# Minibinder designs against CesT

The target is the Tir chaperone family protein CesT from Pseudomonas.

Target sequence: MMDSQAVDTQAFLDAFMTLMQECAMPLFEEARTYAQGAGLEVRLELHGAEKASPGLCLLVNYPDGQLEHGFNSCCITAEPSLQKVLHEDFYSDSNQRRVQRGKLASINQMVLHTRLATFFQTAFGLQPDYIAKQHPTGFW

Starting binder sequence: NPRYTLEDLKGYKVLEWLKLDFNDKDDPEEDYGMTAIFIAKDKKGNIYKFKGFFYEDGVIFERL

Predicted structure:
Amino acid sequence: MMDSQAVDTQAFLDAFMTLMQECAMPLFEEARTYAQGAGLEVRLELHGAEKASPGLCLLVNYPDGQLEHGFNSCCITAEPSLQKVLHEDFYSDSNQRRVQRGKLASINQMVLHTRLATFFQTAFGLQPDYIAKQHPTGFW
Amino acid sequence: NPRYTLEDLKGYKVLEWLKLDFNDKDDPEEDYGMTAIFIAKDKKGNIYKFKGFFYEDGVIFERL
């Protein structure tokens, strides 16, 4: 028997996966292309709603490193029971992990571009100009 | 504090992102998705600190 929390959880997951496919994936594909052009090793992983941590992760490392041991990551994952989105960054050089919760509304182009710009700056000292060119005023 | 729009910051360049904070509260008056504190340079080279409030359909900035 499905109760109101089970229905709300499924509705949240459906909305989350739609945002992953329609909003986040195009932005993370741009980030992957940028990282590859900068000479970095990069992997983009999409985890479906059936997984323990549904969401999208960009994993990036220097070319002479090993992704399984020294990667940096920028991830968006779902906590459906809490109706929250987890924004996670991991930086291998500092062994620093940041996790912050947001609403579904935190998944939008301005937020994700800002996260990605911060990620590349923090992890690699890079400033991705492709993000600056896509802001409406170009204030980057 | 005066509010700035994206148009007002046209031509500024972000130099550094200092802090990102996500909004997880349901408040109709404060329905932004995220705030960001950053350092930016204007067209003349002057450096300022801003706080941006990122909404689904736009952004508003305050100079700190």
């Amino acid at each position: 028997m499905m109760d109101s929390q089970a229905v709300d959880t499924q509705a949240f997951l459906d909305a989350f996966m739609t945002l992953m496919q329609e909003c986040a994936m195009p932005l993370f594909e741009e980030a992957r292309t940028y990282a590859q052009g900068a000479g970095l090793e990069v992997r983009l992983e999409l985890h479906g709603a059936e997984k323990a941590s549904p969401g999208l992760c960009l994993l990036v490392n220097y070319p002479d490193g090993q992704l399984e041991h020294g990667f940096n990551s920028c991830c968006i994952t779902a906590e459906p029971s809490l109706q929250k989105v987890l924004h996670e960054d991991f930086y291998s050089d500092s062994n620093q992990r940041r996790v912050q919760r947001g609403k579904l509304a935190s998944i939008n182009q301005m937020v994700l571009h800002t996260r990605l710009a911060t990620f590349f700056q923090t992890a690699f000292g890079l400033q991705p100009d492709y993000i600056a060119k896509q802001h409406p005023t170009g204030f980057w | 504090n005066p509010r700035y729009t994206l148009e007002d910051l046209k031509g500024y360049k972000v130099l550094e992102w200092l802090k990102l904070d996500f909004n997880d509260k349901d408040d109709p008056e404060e329905d932004y998705g995220m705030t960001a504190i950053f350092i930016a340079k204007d067209k003349k080279g002057n450096i300022y600190k801003f706080k941006g409030f990122f909404y689904e359909d736009g952004v508003i900035f305050e100079r700190l």

All structures and binding effects described here are computed predictions, not measurements.

## The binder's strands and loops

The first design makes F22P in the binder's first strand. The starting sequence, which serves as the parent, has no reliable placement on the target, so Phe22 has no assignable contacts. The replacement is predicted to impair binding. The pose stays uncertain, though proline, lacking a backbone NH, generally suits strands poorly.

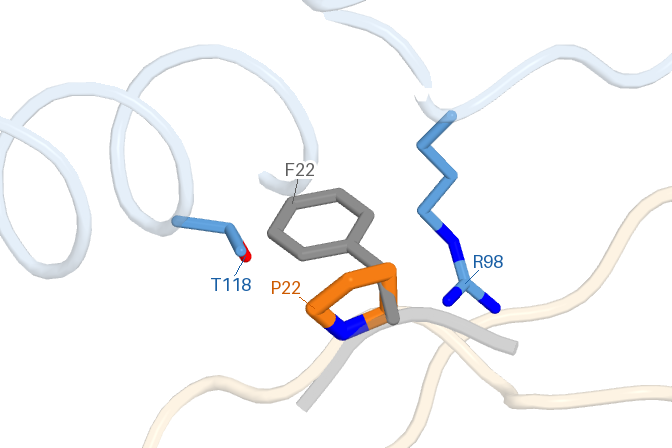
F22P near target Arg98 and Thr118, with the old binder overlaid on the new pose, the old side chain gray, the new one orange and target residues blue. Throughout, dashed lines are the polar contacts of just the one model drawn; only those that persist from model to model count as bonds in the text.

G11I puts a branched side chain on a binder loop glycine whose partners are likewise unknown. Predicted binding is weaker. No dependable pose emerges; the loop may need glycine's flexibility.

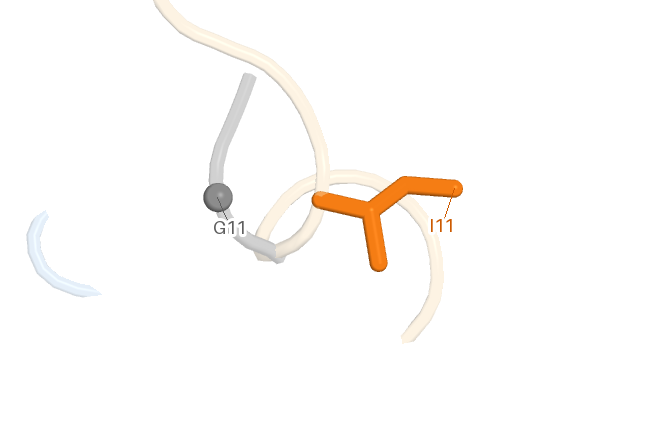
G11I, with the old binder overlaid on the new pose and no target residue close enough to draw.

In the binder's second strand, M34V shortens a methionine with no established contacts. This is expected to hurt. The placement remains too doubtful to show why.

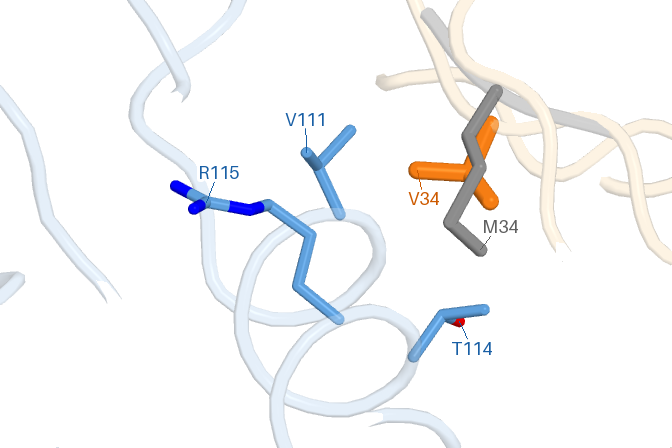
M34V near target Val111, Thr114 and Arg115, with the old binder overlaid on the new pose.

D24G removes the charge from a binder loop aspartate, again without known partners. The result is a predicted loss. With the complex still unsettled, a floppier loop is only a guess at the cause.

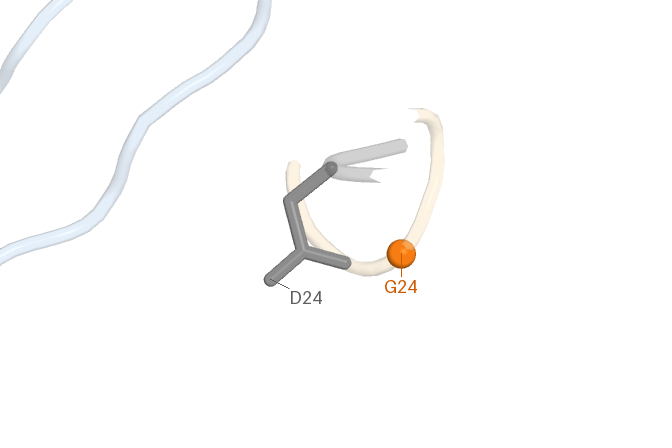
D24G, with the old binder overlaid on the new pose and no target residue within drawing range.

F61L exchanges a ring in the binder's fourth strand, also without defined contacts, for a smaller hydrophobic group. Predicted binding is about the same. The pose is still unreliable, and the parent stays.

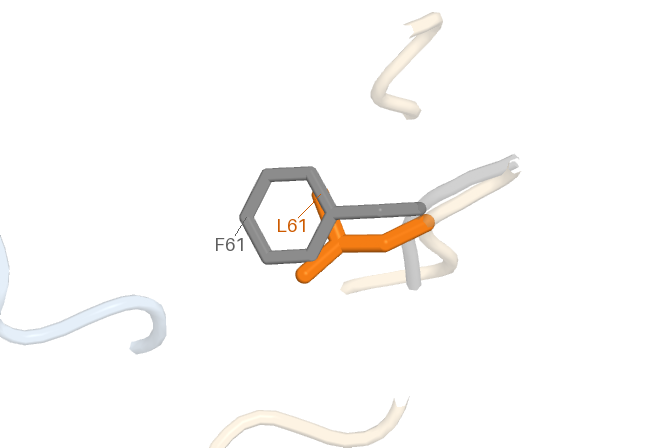
F61L, with the old binder overlaid on the new pose and no target residue near enough to show.

K10H replaces a binder loop lysine, whose position against the target is uncertain, with a shorter, mostly neutral histidine. It is predicted to improve binding, and this design becomes the parent. His10 makes no consistent contact with the target, so direct interactions do not explain the result.

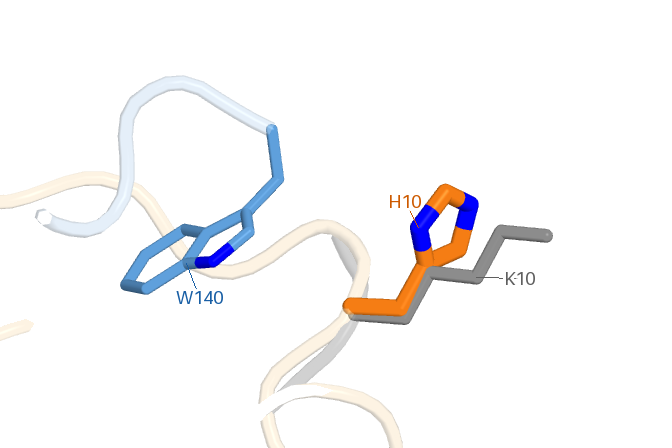
K10H near target Trp140, with the old binder overlaid on the new pose.

## Around the target's Gln121

W17G strips the side chain from binder Trp17, a first-strand residue that lies against Thr118 and Gln121 on a target helix. The predicted loss is large. The binder no longer has a trustworthy pose, suggesting that the broad indole ring helps seat it on the helix.

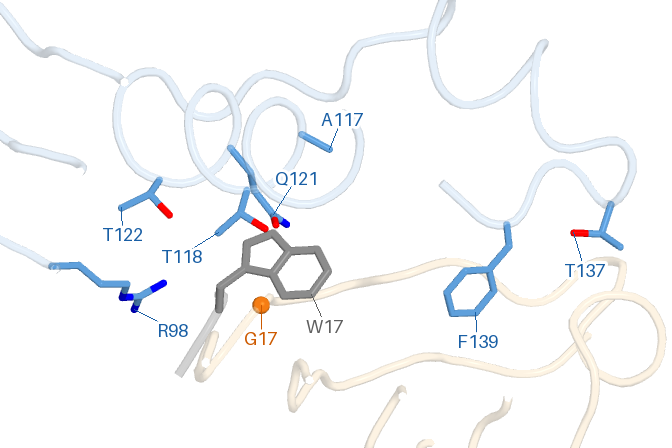
W17G with nearby target residues including Ala117, Thr118 and Gln121.

The next design combines two replacements, Y12W/E16R. Binder Tyr12, in a loop, grazes target Gly138 and Trp140, while binder Glu16, in the first strand, just reaches target Gln121. Predicted binding is much stronger, and both replacements pass into the parent.

Trp12 only brushes target Gly138 and Phe139, Arg16 rests against Gln121, and the pose shifts. Binder Trp17 trades its packing against Gln121 for target Thr114 and Ala117, and binder Lys13 gains a hydrogen bond to the backbone of target Gly138. Binder Val14 loses its backbone hydrogen bond to target Gln127, and binder Leu20 its packing against target Arg98. Better seating of Trp17 may underlie the benefit, but neither replacement can be credited alone.

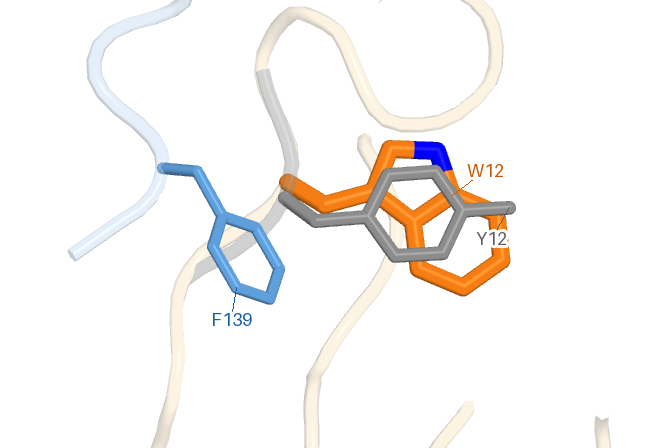
Y12W near target Phe139, with the old binder overlaid on the new pose.

## The target's strands, helix and C-terminal loop

F22W enlarges binder Phe22, which now nestles between the target's strand residues His87 and Gln100 and helical residues Ser106, Val111 and Arg115. Its backbone also hydrogen-bonds to Gln100. The replacement is expected to hurt badly. No reliable pose survives. The site probably fits a phenyl ring closely, with tryptophan too bulky and the earlier proline unable to supply similar packing.

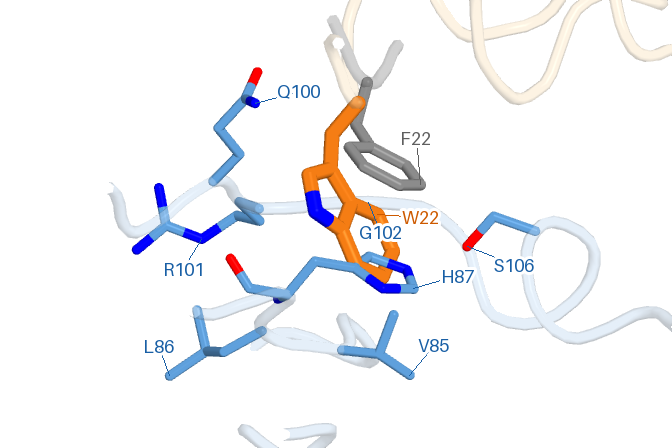
F22W overlaid on the parent's pose, near target residues including His87, Gln100 and Ser106.

L6F/H10Y enlarges two binder loop residues. Leu6 sits against Thr137, Phe139 and Trp140 in the target's C-terminal loop, and His10 now touches Thr137. Predicted binding is far weaker. Both new rings keep those partners, and Phe6 adds target Met110. Elsewhere, binder Glu30 gains a backbone hydrogen bond to target Lys103, but target Arg98 loses its salt bridge with binder Asp21 and its hydrogen bond to the backbone of binder Leu20. Extra bulk may unsettle the distant strand contacts, though either replacement could be responsible.

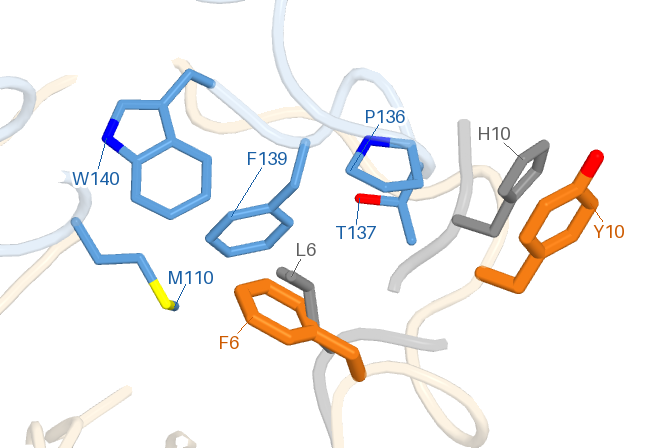
L6F/H10Y with target Met110, Pro136, Thr137, Phe139 and Trp140.

W17F puts a smaller ring at binder position 17. Here tryptophan spans target Thr114, Ala117, Thr118, Phe139 and Trp140, with a backbone hydrogen bond to Gln121. The change is predicted to impair binding severely. The pose shifts, and Phe17 packs against Thr118, Gln121 and Trp140 while giving up Thr114, Ala117, Phe139 and the hydrogen bond. Taken with the glycine result, this suggests that the site needs the indole's full breadth.

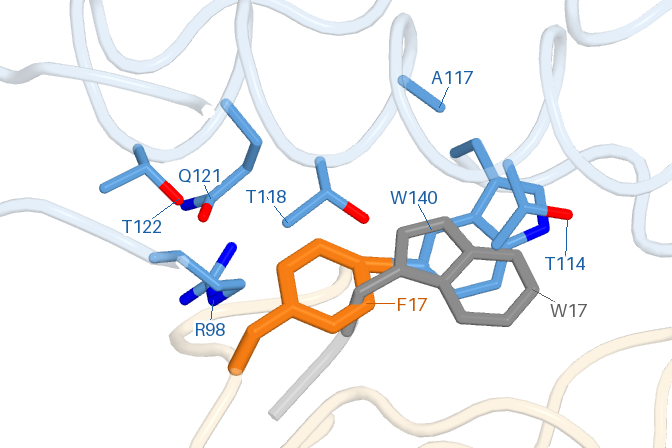
W17F with target residues including Thr114, Ala117, Thr118, Gln121 and Trp140.

A36R places a long, charged side chain in the binder's second strand, where Ala36 lightly touches target Thr114. A large predicted loss follows. The binder's placement becomes uncertain, plausibly because arginine crowds the helix and buries a charge without a partner.

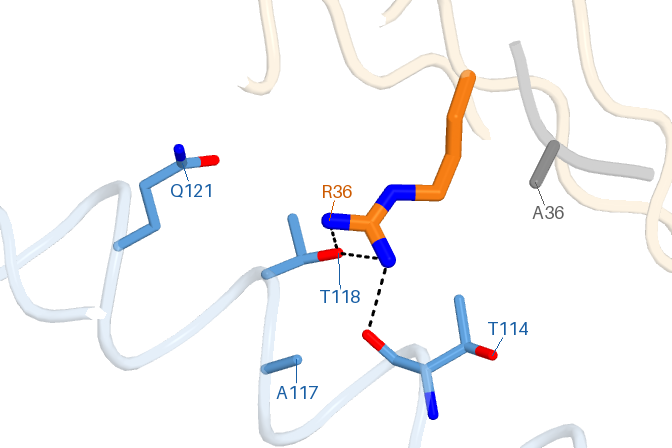
A36R near target Thr114, Ala117, Thr118 and Gln121.

L20W alters a first-strand binder leucine that packs against target Thr114, Arg115 and Thr118 while its backbone hydrogen-bonds to Arg98 and Gln100. It is expected to hurt considerably. Trp20 keeps Arg115 and Thr118 and packs against target His87, Arg98 and Gln100, but Thr114 and both hydrogen bonds are lost. Binder Trp17 also slips off target Ala117. The larger ring seems to push the strand out of alignment, at a cost its new contacts do not repay.

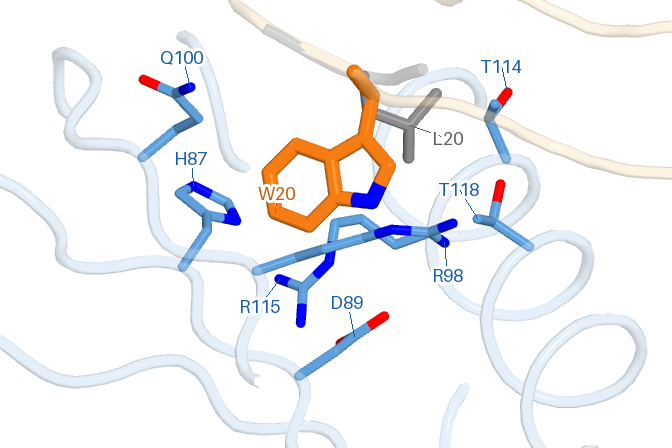
L20W with target residues including His87, Arg98, Gln100, Arg115 and Thr118.

L6V/D21E shortens binder Leu6, which contacts target Thr137, Phe139 and Trp140, and lengthens binder Asp21, the first-strand residue salt-bridged to target Arg98. The pair is predicted to impair binding sharply. Val6 retains only Thr137, and Glu21 loses the salt bridge and merely skims target Gln100. Lost aromatic packing and lost charge pairing could each matter, and this design cannot separate them.

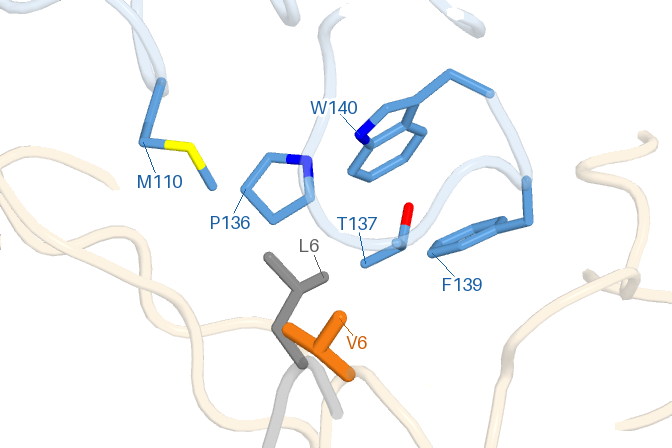
L6V with target Met110, Pro136, Thr137, Phe139 and Trp140.

## Beside the target's Ser106 and Gln121

G33A adds a methyl group in the binder's second strand, where Gly33 makes only glancing contact with target Ser106. This is expected to help, and the parent takes on the replacement. Ala33 packs against Ser106, and binder Glu56 gains a backbone hydrogen bond to target Asn108. The methyl probably fills a small gap and may also stiffen the strand.

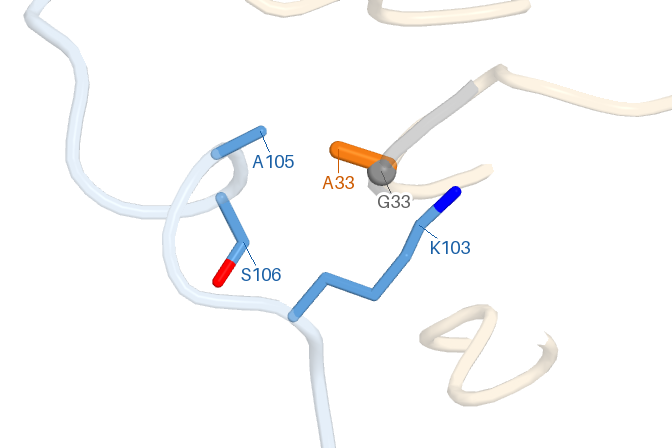
G33A with target Lys103, Ala105 and Ser106.

R16L swaps binder Arg16, now only loosely touching target Gln121, for an uncharged leucine. Predicted binding is essentially unchanged, so the parent keeps arginine. Leu16 packs against Gln121, suggesting that a positive charge is not essential here.

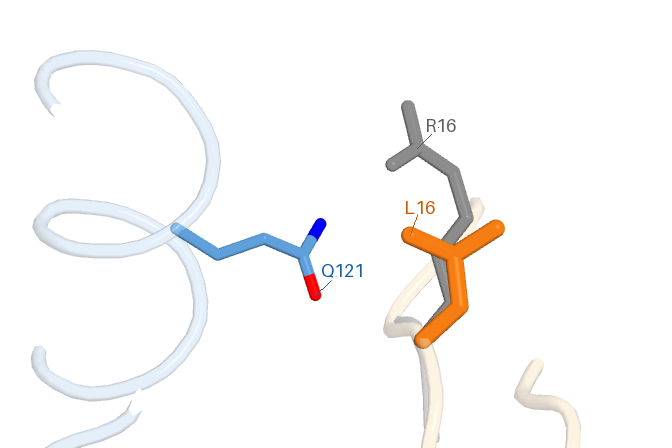
R16L beside target Gln121.

## The whole interface

The best design carries K10H/Y12W/E16R/G33A. Its predicted binding is far stronger than that of the starting sequence, and its interface is modelled with confidence.

Final binder sequence: NPRYTLEDLHGWKVLRWLKLDFNDKDDPEEDYAMTAIFIAKDKKGNIYKFKGFFYEDGVIFERL

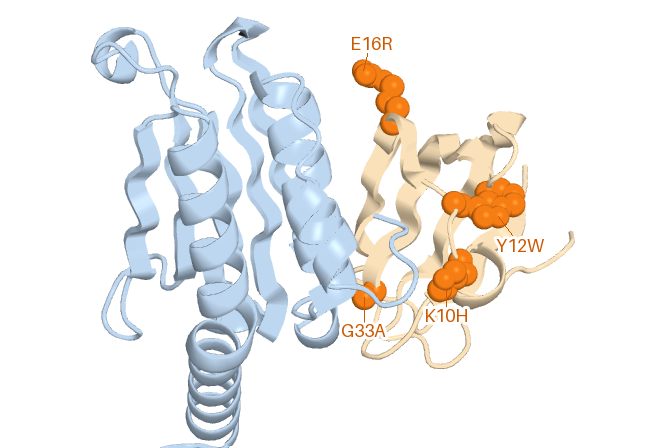
The final complex, with the target pale blue, the binder pale orange and side chains that differ from the start as orange spheres.

The predictions favor closely fitted hydrophobic side chains along the binder's first strand. Position 17 calls for tryptophan, bridging the target's helix and Trp140. Position 20 suits leucine against target Thr114, Arg115 and Thr118, and position 22 suits phenylalanine between the target's strands and helices. The backbones of Leu20 and Phe22 both hydrogen-bond to target Gln100.

Around this core, the target's Phe139 is covered by binder Leu6, Leu9, Val14, Phe38 and Phe61, and its Met110 and Val111 by binder Phe54, although most of these residues go untested. Binder Asp26, also untested, forms a salt bridge with target Lys84. Alanine is favored at binder positions 33 and 36, while position 16 accepts arginine or leucine. His10 and Trp12 are worth keeping, though their contributions remain unclear.

The predictions argue against a smaller side chain at binder position 17, tryptophan at 20 or 22, and arginine at 36. They also disfavor both paired changes involving Leu6. On this surface, a side chain that touches more of the target can still weaken predicted binding, apparently by disturbing backbone hydrogen bonds and neighboring contacts.